Scientist: The target is an inositol-phosphate phosphatase from Actinomycetota: MVRDRMALLGDVADAVAAAMARVDDLGPSGRRDGQYVLDLHADDAALAVLRAAGVGVLSEESGLERPDADEIVIVDPVDGSTNASRGVPWYATSLCLVDRDGPAAALVVNLASGVRYWAERGGGAFCDGVRLRTSGCRDTTSAIVGLNGIPPRSLGTAQVRMFGAAALDLCQVAAGVLDGYVDCTTDQHGPWDYAAAVLVCAEAGAVVTDASSRELVVLDHAARRTPVAGATPDLHAALLTTRRSFDER

The starting minibinder is: GIYERVMKHLKDLHADLKELLKTNATADEVVEVEQYVAGLHMILFGLMRKKGLFTDAQFAALQKVMNKIEAVRDKIVAKYDKRVAKENDLN

Backbone model:
Amino acid sequence: MVRDRMALLGDVADAVAAAMARVDDLGPSGRRDGQYVLDLHADDAALAVLRAAGVGVLSEESGLERPDADEIVIVDPVDGSTNASRGVPWYATSLCLVDRDGPAAALVVNLASGVRYWAERGGGAFCDGVRLRTSGCRDTTSAIVGLNGIPPRSLGTAQVRMFGAAALDLCQVAAGVLDGYVDCTTDQHGPWDYAAAVLVCAEAGAVVTDASSRELVVLDHAARRTPVAGATPDLHAALLTTRRSFDER
Amino acid sequence: GIYERVMKHLKDLHADLKELLKTNATADEVVEVEQYVAGLHMILFGLMRKKGLFTDAQFAALQKVMNKIEAVRDKIVAKYDKRVAKENDLN
């Protein structure tokens, strides 16, 4: 039996978007300390679709369900929740379907704009109907690099950008808007933050690895990683070398 | 809606930067301000404009507030650069 994997991910994203619209209509409830109401509703909506489809799930909020399933969807219903709460239109649903061979289908949807980044293994990467390619940048000194966190010293890049949603930020490397990405915080991102974007980046020709050379896409709720991306292998290697130096002092 | 939330955020940011301008911003604060403002500009007027998120009138209104934010950001950076230059001359 072959599932239409992208259709499933699209249905999840549609359910999250619908749930987000209802929260906006109802306004903030303040139900729990330190938690946004939108996160709760988005997670419930995503899980309802995934559970009905009979796939396994790895969610930040819900952990790992059905770990023995042939297909498991890694989901962050709202990546960039601070941006969402502040009204900055840069936050996304991030969805990565994993099979026995690893990431198979990915969908990252900007929940504010409706822009969709997606890829299937071996099929290339797309933003809506446009095929993505990286910038091809090889040289650190000309690079515009996305950051999470503040670096303790210069990366040697031409410019840096802090947009605030790792899934979308990494998609900008795939789209050639950024030349690279460096997580300057150590081991703060779980698989749901980056797994979809890792496939999108790979299918666009980017290189994305963990700063400590661990596998990025793992089905382990406790796993935390430090992603580094480059538009080319040369740029990635340079950024990785510099990123690793931050932890040596 | 989203336009009203973005506009409120921009106005709050503008007020916050005016308060920061009254202080001696640290190197870290200057970096944060520069990168946040540049990122926000690119999100709103580079990335989101092509997708029709707001009307032309709404974008024009957002641009006016963004211009004020950028002007205050430039003053914060200039004040910091002058202070650093003076400290280097005094060593």

Colleague: Every structure and binding outcome here is a computer prediction, not a measurement.

Scientist: What does R5→Q do in the binder's first helix?

Colleague: Predicted affinity is far lower. Arginine hydrogen-bonds to the backbone of target A84 and rests against G87, while the variant has no reliable pose. The starting design may depend on that reach, and it stays the reference on which edits are made.

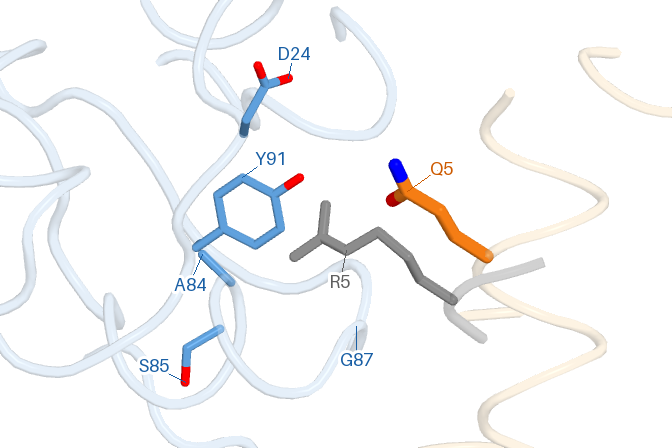
Binder R5→Q near target A84 and G87, with the old side chain gray, the new one orange and target residues blue. Throughout, dashed lines are the polar contacts of just the one model drawn; the text goes by what most predictions agree on, which may be fewer bonds.

Scientist: What about V6→Q in the first helix, with I43→S and K51→V in the second?

Colleague: They are predicted to destabilize the complex severely, leaving its arrangement uncertain. Originally, V6 grazes target G87 and P89, I43 nestles against target P89, W90 and F163, and K51 meets target V115 and forms a salt bridge with D128. Serine plausibly suits that nonpolar patch poorly, but no edit is isolated.

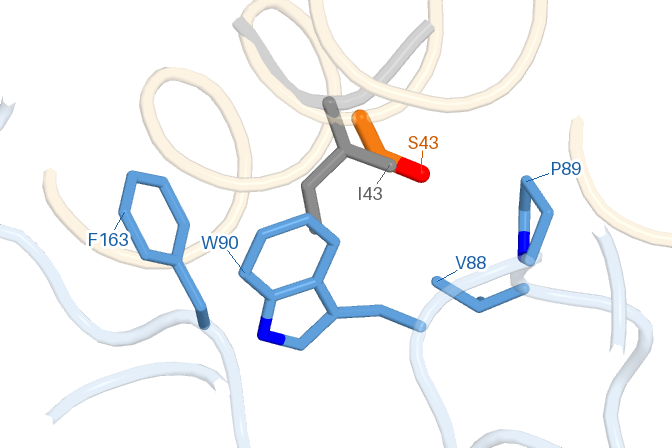
Binder I43→S overlaid on the earlier pose, beside target P89, W90 and F163.

Scientist: And V6→W alone?

Colleague: The modelled interaction gets much weaker, with no dependable placement. Valine only skims the target loop at G87 and P89, but there may be too little room for tryptophan.

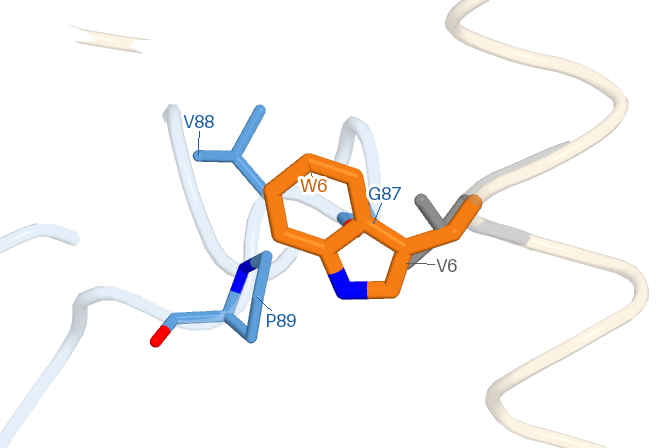
Binder V6→W overlaid on the earlier pose, beside target G87, V88 and P89.

Scientist: How does L53→W fare in the binder's loop?

Colleague: It is predicted to diminish binding sharply. Leucine lies against target P89. Tryptophan's fused rings may fit badly there, though no trustworthy pose confirms it.

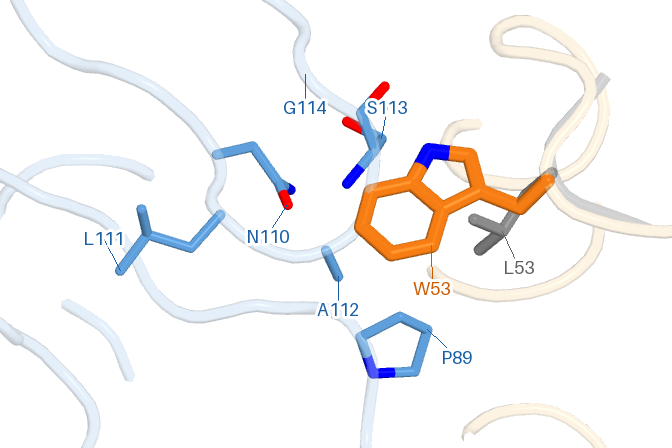
Binder L53→W overlaid on the earlier pose, near target P89, A112 and S113.

Scientist: What happens with G39→V in the second helix?

Colleague: Predicted affinity falls steeply, and the binding geometry is unresolved. Glycine lightly touches target M162 and F163, and its lack of a side chain probably lets the helix approach closely.

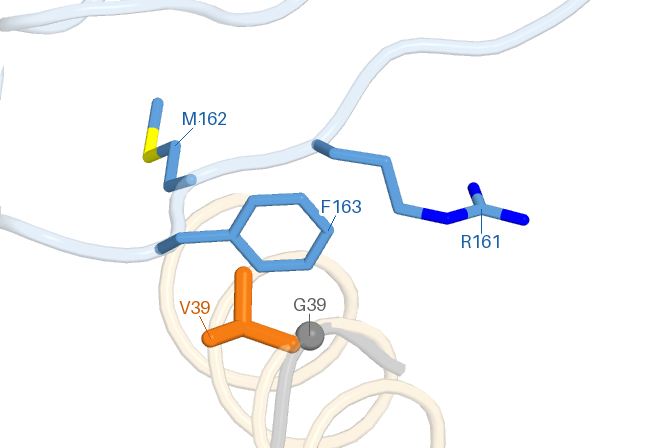
Binder G39→V overlaid on the earlier pose, facing target R161, M162 and F163.

Scientist: And I43→W?

Colleague: The modelled complex is far less stable, with no convincing pose. Isoleucine's contacts with target P89, W90 and F163 may depend on its compact shape.

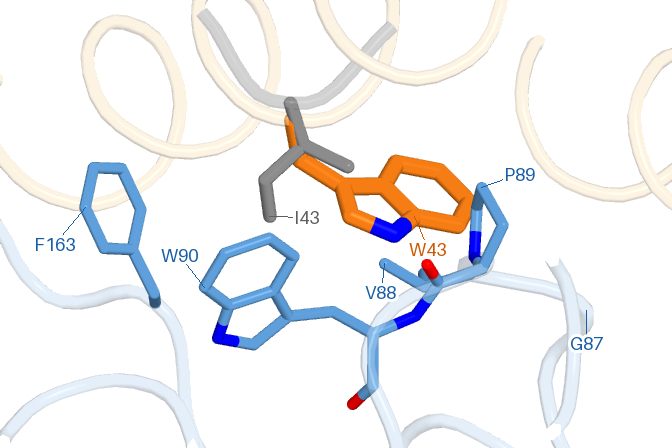
Binder I43→W overlaid on the earlier pose, near target P89, W90 and F163.

Scientist: What about I43→F?

Colleague: Predicted binding is again greatly diminished, and the placement unclear. Phenylalanine is nonpolar like isoleucine, so hydrophobicity alone seems insufficient at that patch.

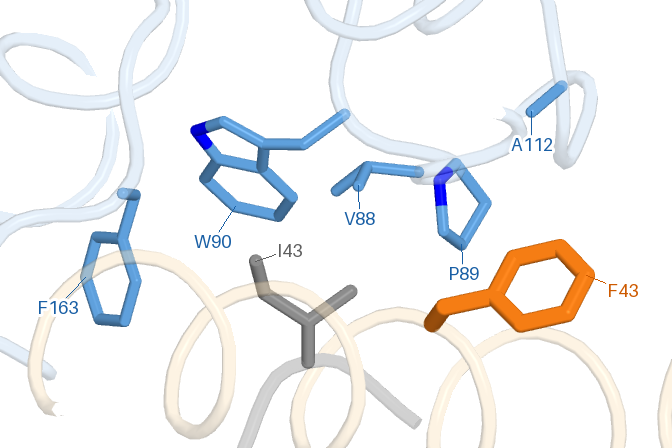
Binder I43→F beside target P89, W90 and F163.

Scientist: How does R5→W turn out?

Colleague: It is predicted to destabilize the complex greatly, so the starting design remains the reference. No reliable pose emerges, and tryptophan's rigid rings probably cannot reproduce arginine's hydrogen bond to target A84.

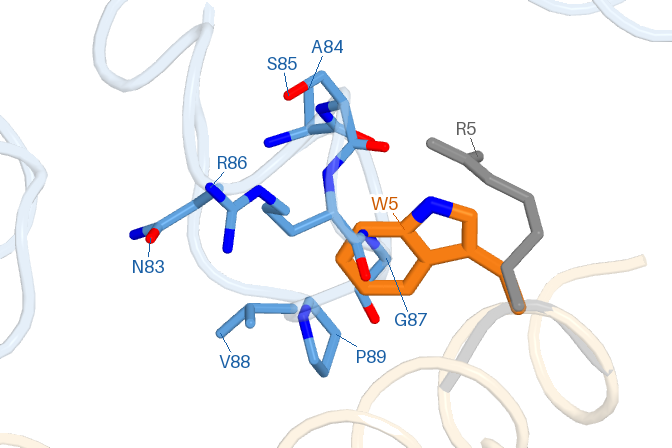
Binder R5→W overlaid on the earlier pose, near target A84, R86 and G87.

Scientist: What does I2→Q do in the first helix?

Colleague: The modelled interaction gets stronger, making this the reference. Isoleucine brushes target G87 and Y91, while glutamine brushes Y91 and A112. Elsewhere, binder L47 gains contact with target F163, and binder M48 loses target S113. These shifts don't clearly explain the gain.

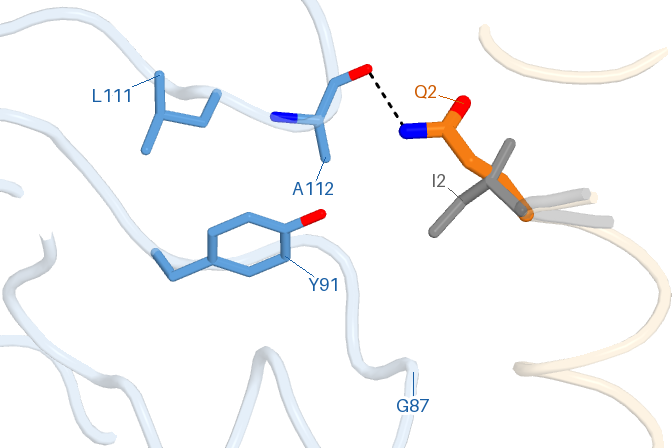
Binder I2→Q near target G87, Y91 and A112.

Scientist: What comes of Q35→A in the second helix?

Colleague: It is predicted to boost binding greatly and joins the reference. Glutamine contacts only target M162, whereas alanine sits against target V160, R161 and M162, at the end of a strand, with a backbone-to-backbone hydrogen bond to M162. A smaller side chain apparently lets the main chains meet. Binder V6 also gains a backbone hydrogen bond with target R86 and contact with V88, and binder D28 reaches target I150, though binder L47 leaves target F163.

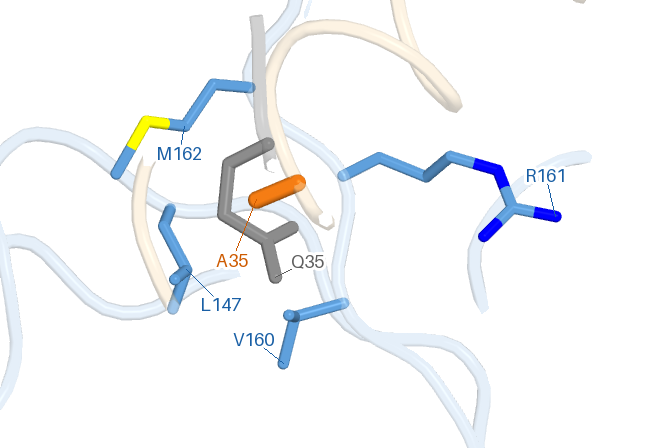
Binder Q35→A beside target V160, R161 and M162.

Scientist: How about E32→D, A38→M and K51→L along that helix?

Colleague: Predicted affinity is much lower, and the binder cannot be placed with confidence. In the reference, E32 meets target I150, A38 meets target R161, and K51 meets target S113 and V115. Methionine could crowd the strand, but any of the edits might be responsible.

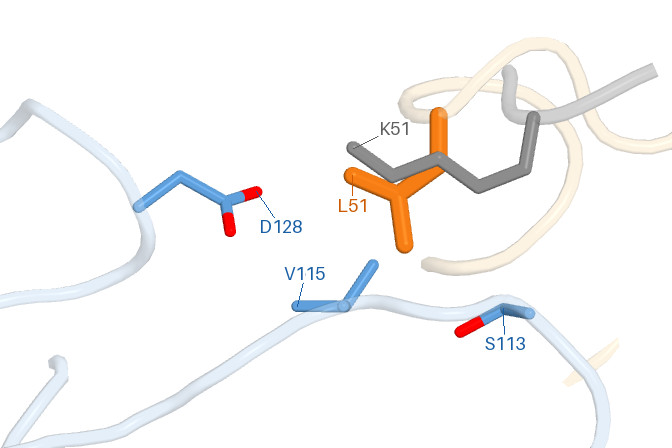
Binder K51→L near target S113, V115 and D128.

Scientist: And R5→N?

Colleague: Predicted binding is about the same, so the reference stays. Arginine now only skims target A84 through G87, which may explain why it can be replaced here. Asparagine grazes target L26, R86 and G87. Binder V6 loses its hold on target R86 through V88, perhaps offset by binder Q2 hydrogen-bonding to target A112's backbone and binder H9 meeting target V88.

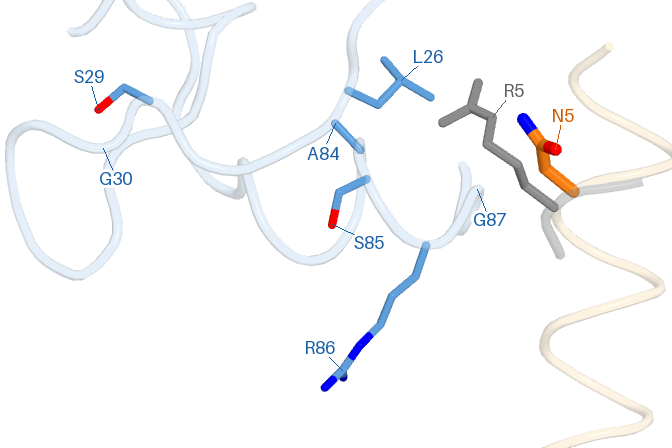
Binder R5→N near target L26, R86 and G87.

Scientist: What does a round with Q2→T, V31→I and G39→N give?

Colleague: A far weaker modelled interaction. Q2 in the reference touches target G87 and hydrogen-bonds to Y91, while threonine merely brushes target A112. V31, in the second helix, rests on target I150 and P151, but isoleucine makes no lasting contact. N39 lies against target M162 and F163 and hydrogen-bonds to M162's backbone, yet binder V6 trades target R86 through V88 for P89. A local gain may come at the expense of the wider fit, though the edits' effects can't be separated.

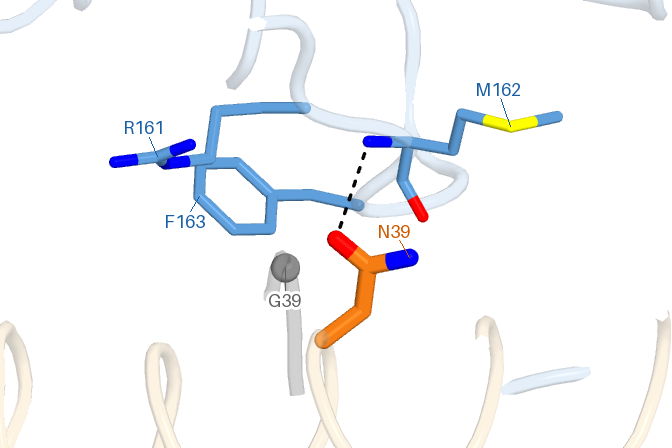
Binder G39→N beside target R161, M162 and F163.

Scientist: And V6→T, Y36→V and L53→F?

Colleague: Predicted affinity hardly changes, and none is kept. T6 hydrogen-bonds to target G87's backbone, replacing valine's bond to R86 and its nearby packing. V36, in the second helix, settles against target M162, which tyrosine only grazes. F53 keeps leucine's contact with target P89 and adds A112 and S113. Gains and losses may cancel.

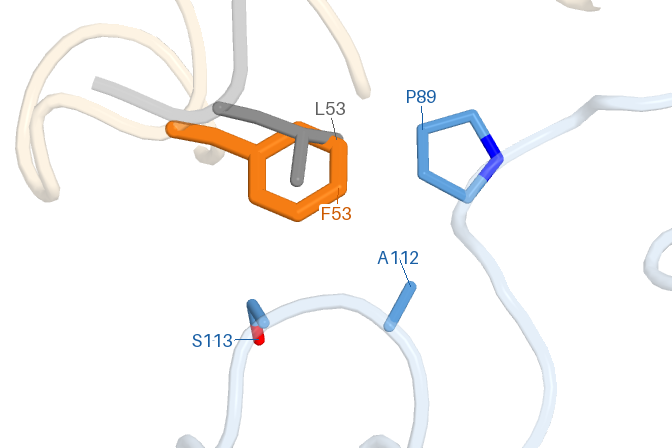
Binder L53→F beside target P89, A112 and S113.

Scientist: What about R5→K?

Colleague: The modelled complex is about as stable as before, so the reference holds. In place of arginine's glancing contacts, lysine touches target G87 and forms a salt bridge with D25. That attraction may barely repay the cost of shedding water.

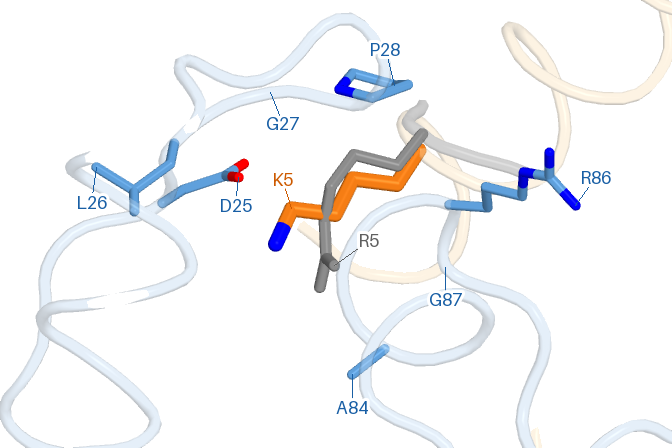
Binder R5→K near target D25 and G87.

Scientist: How do V6→T, M42→D and K51→A fare?

Colleague: They are predicted to stabilize the complex, and all enter the reference. M42, in the second helix, leans on target F163. Aspartate keeps that contact and adds packing and a salt bridge with target R161. T6 again bonds to target G87's backbone, while A51 largely gives up lysine's contacts with target S113 and V115. Binder Q2 gains target P89, binder H9 replaces I43 against target V88, and binder V31 leaves target I150 and P151. The charge pairing is a plausible contributor, but no round isolates it.

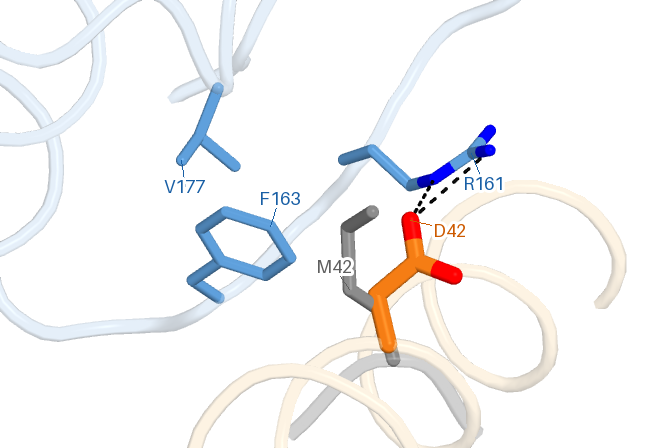
Binder M42→D beside target R161 and F163.

Scientist: Which design is best overall?

Colleague: The one carrying I2→Q, V6→T, Q35→A, M42→D and K51→A, with far higher predicted affinity than the start: GQYERTMKHLKDLHADLKELLKTNATADEVVEVEAYVAGLHDILFGLMRKAGLFTDAQFAALQKVMNKIEAVRDKIVAKYDKRVAKENDLN

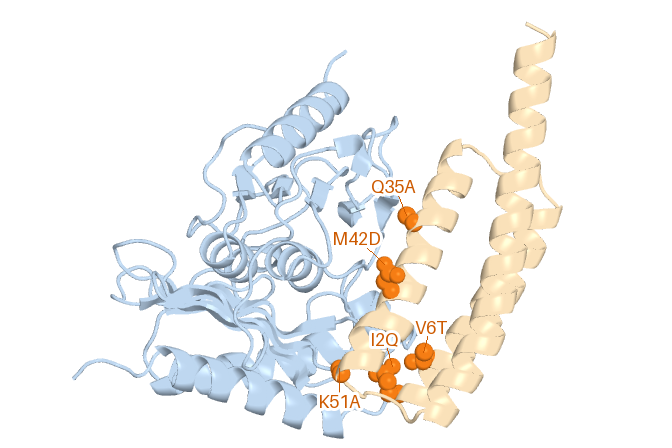
The final complex, with the target pale blue, the binder pale orange and side chains that differ from the start as orange spheres.

Scientist: What does this target want from a binder?

Colleague: The predictions favor a nonpolar face, binder L40, I43, L44, L47, M48 and L53, covering target V88, P89, W90 and F163. Against the target's V160 to M162 stretch, they favor small binder residues: alanine at 35, glycine at 39 and possibly alanine at 38. An aspartate at binder 42 can pair with target R161. Polar binder Q2 and T6 hydrogen-bond to target G87's backbone, with Q2 also bonding to target Y91.

The predictions disfavor aromatic rings at binder 43, valine at 39, and tryptophan at 5, 6 or 53. Binder R5 appears to matter in the starting design, but asparagine or lysine serves about as well with Q2 and A35 present. Overall, close fit seems to count for more than added bulk.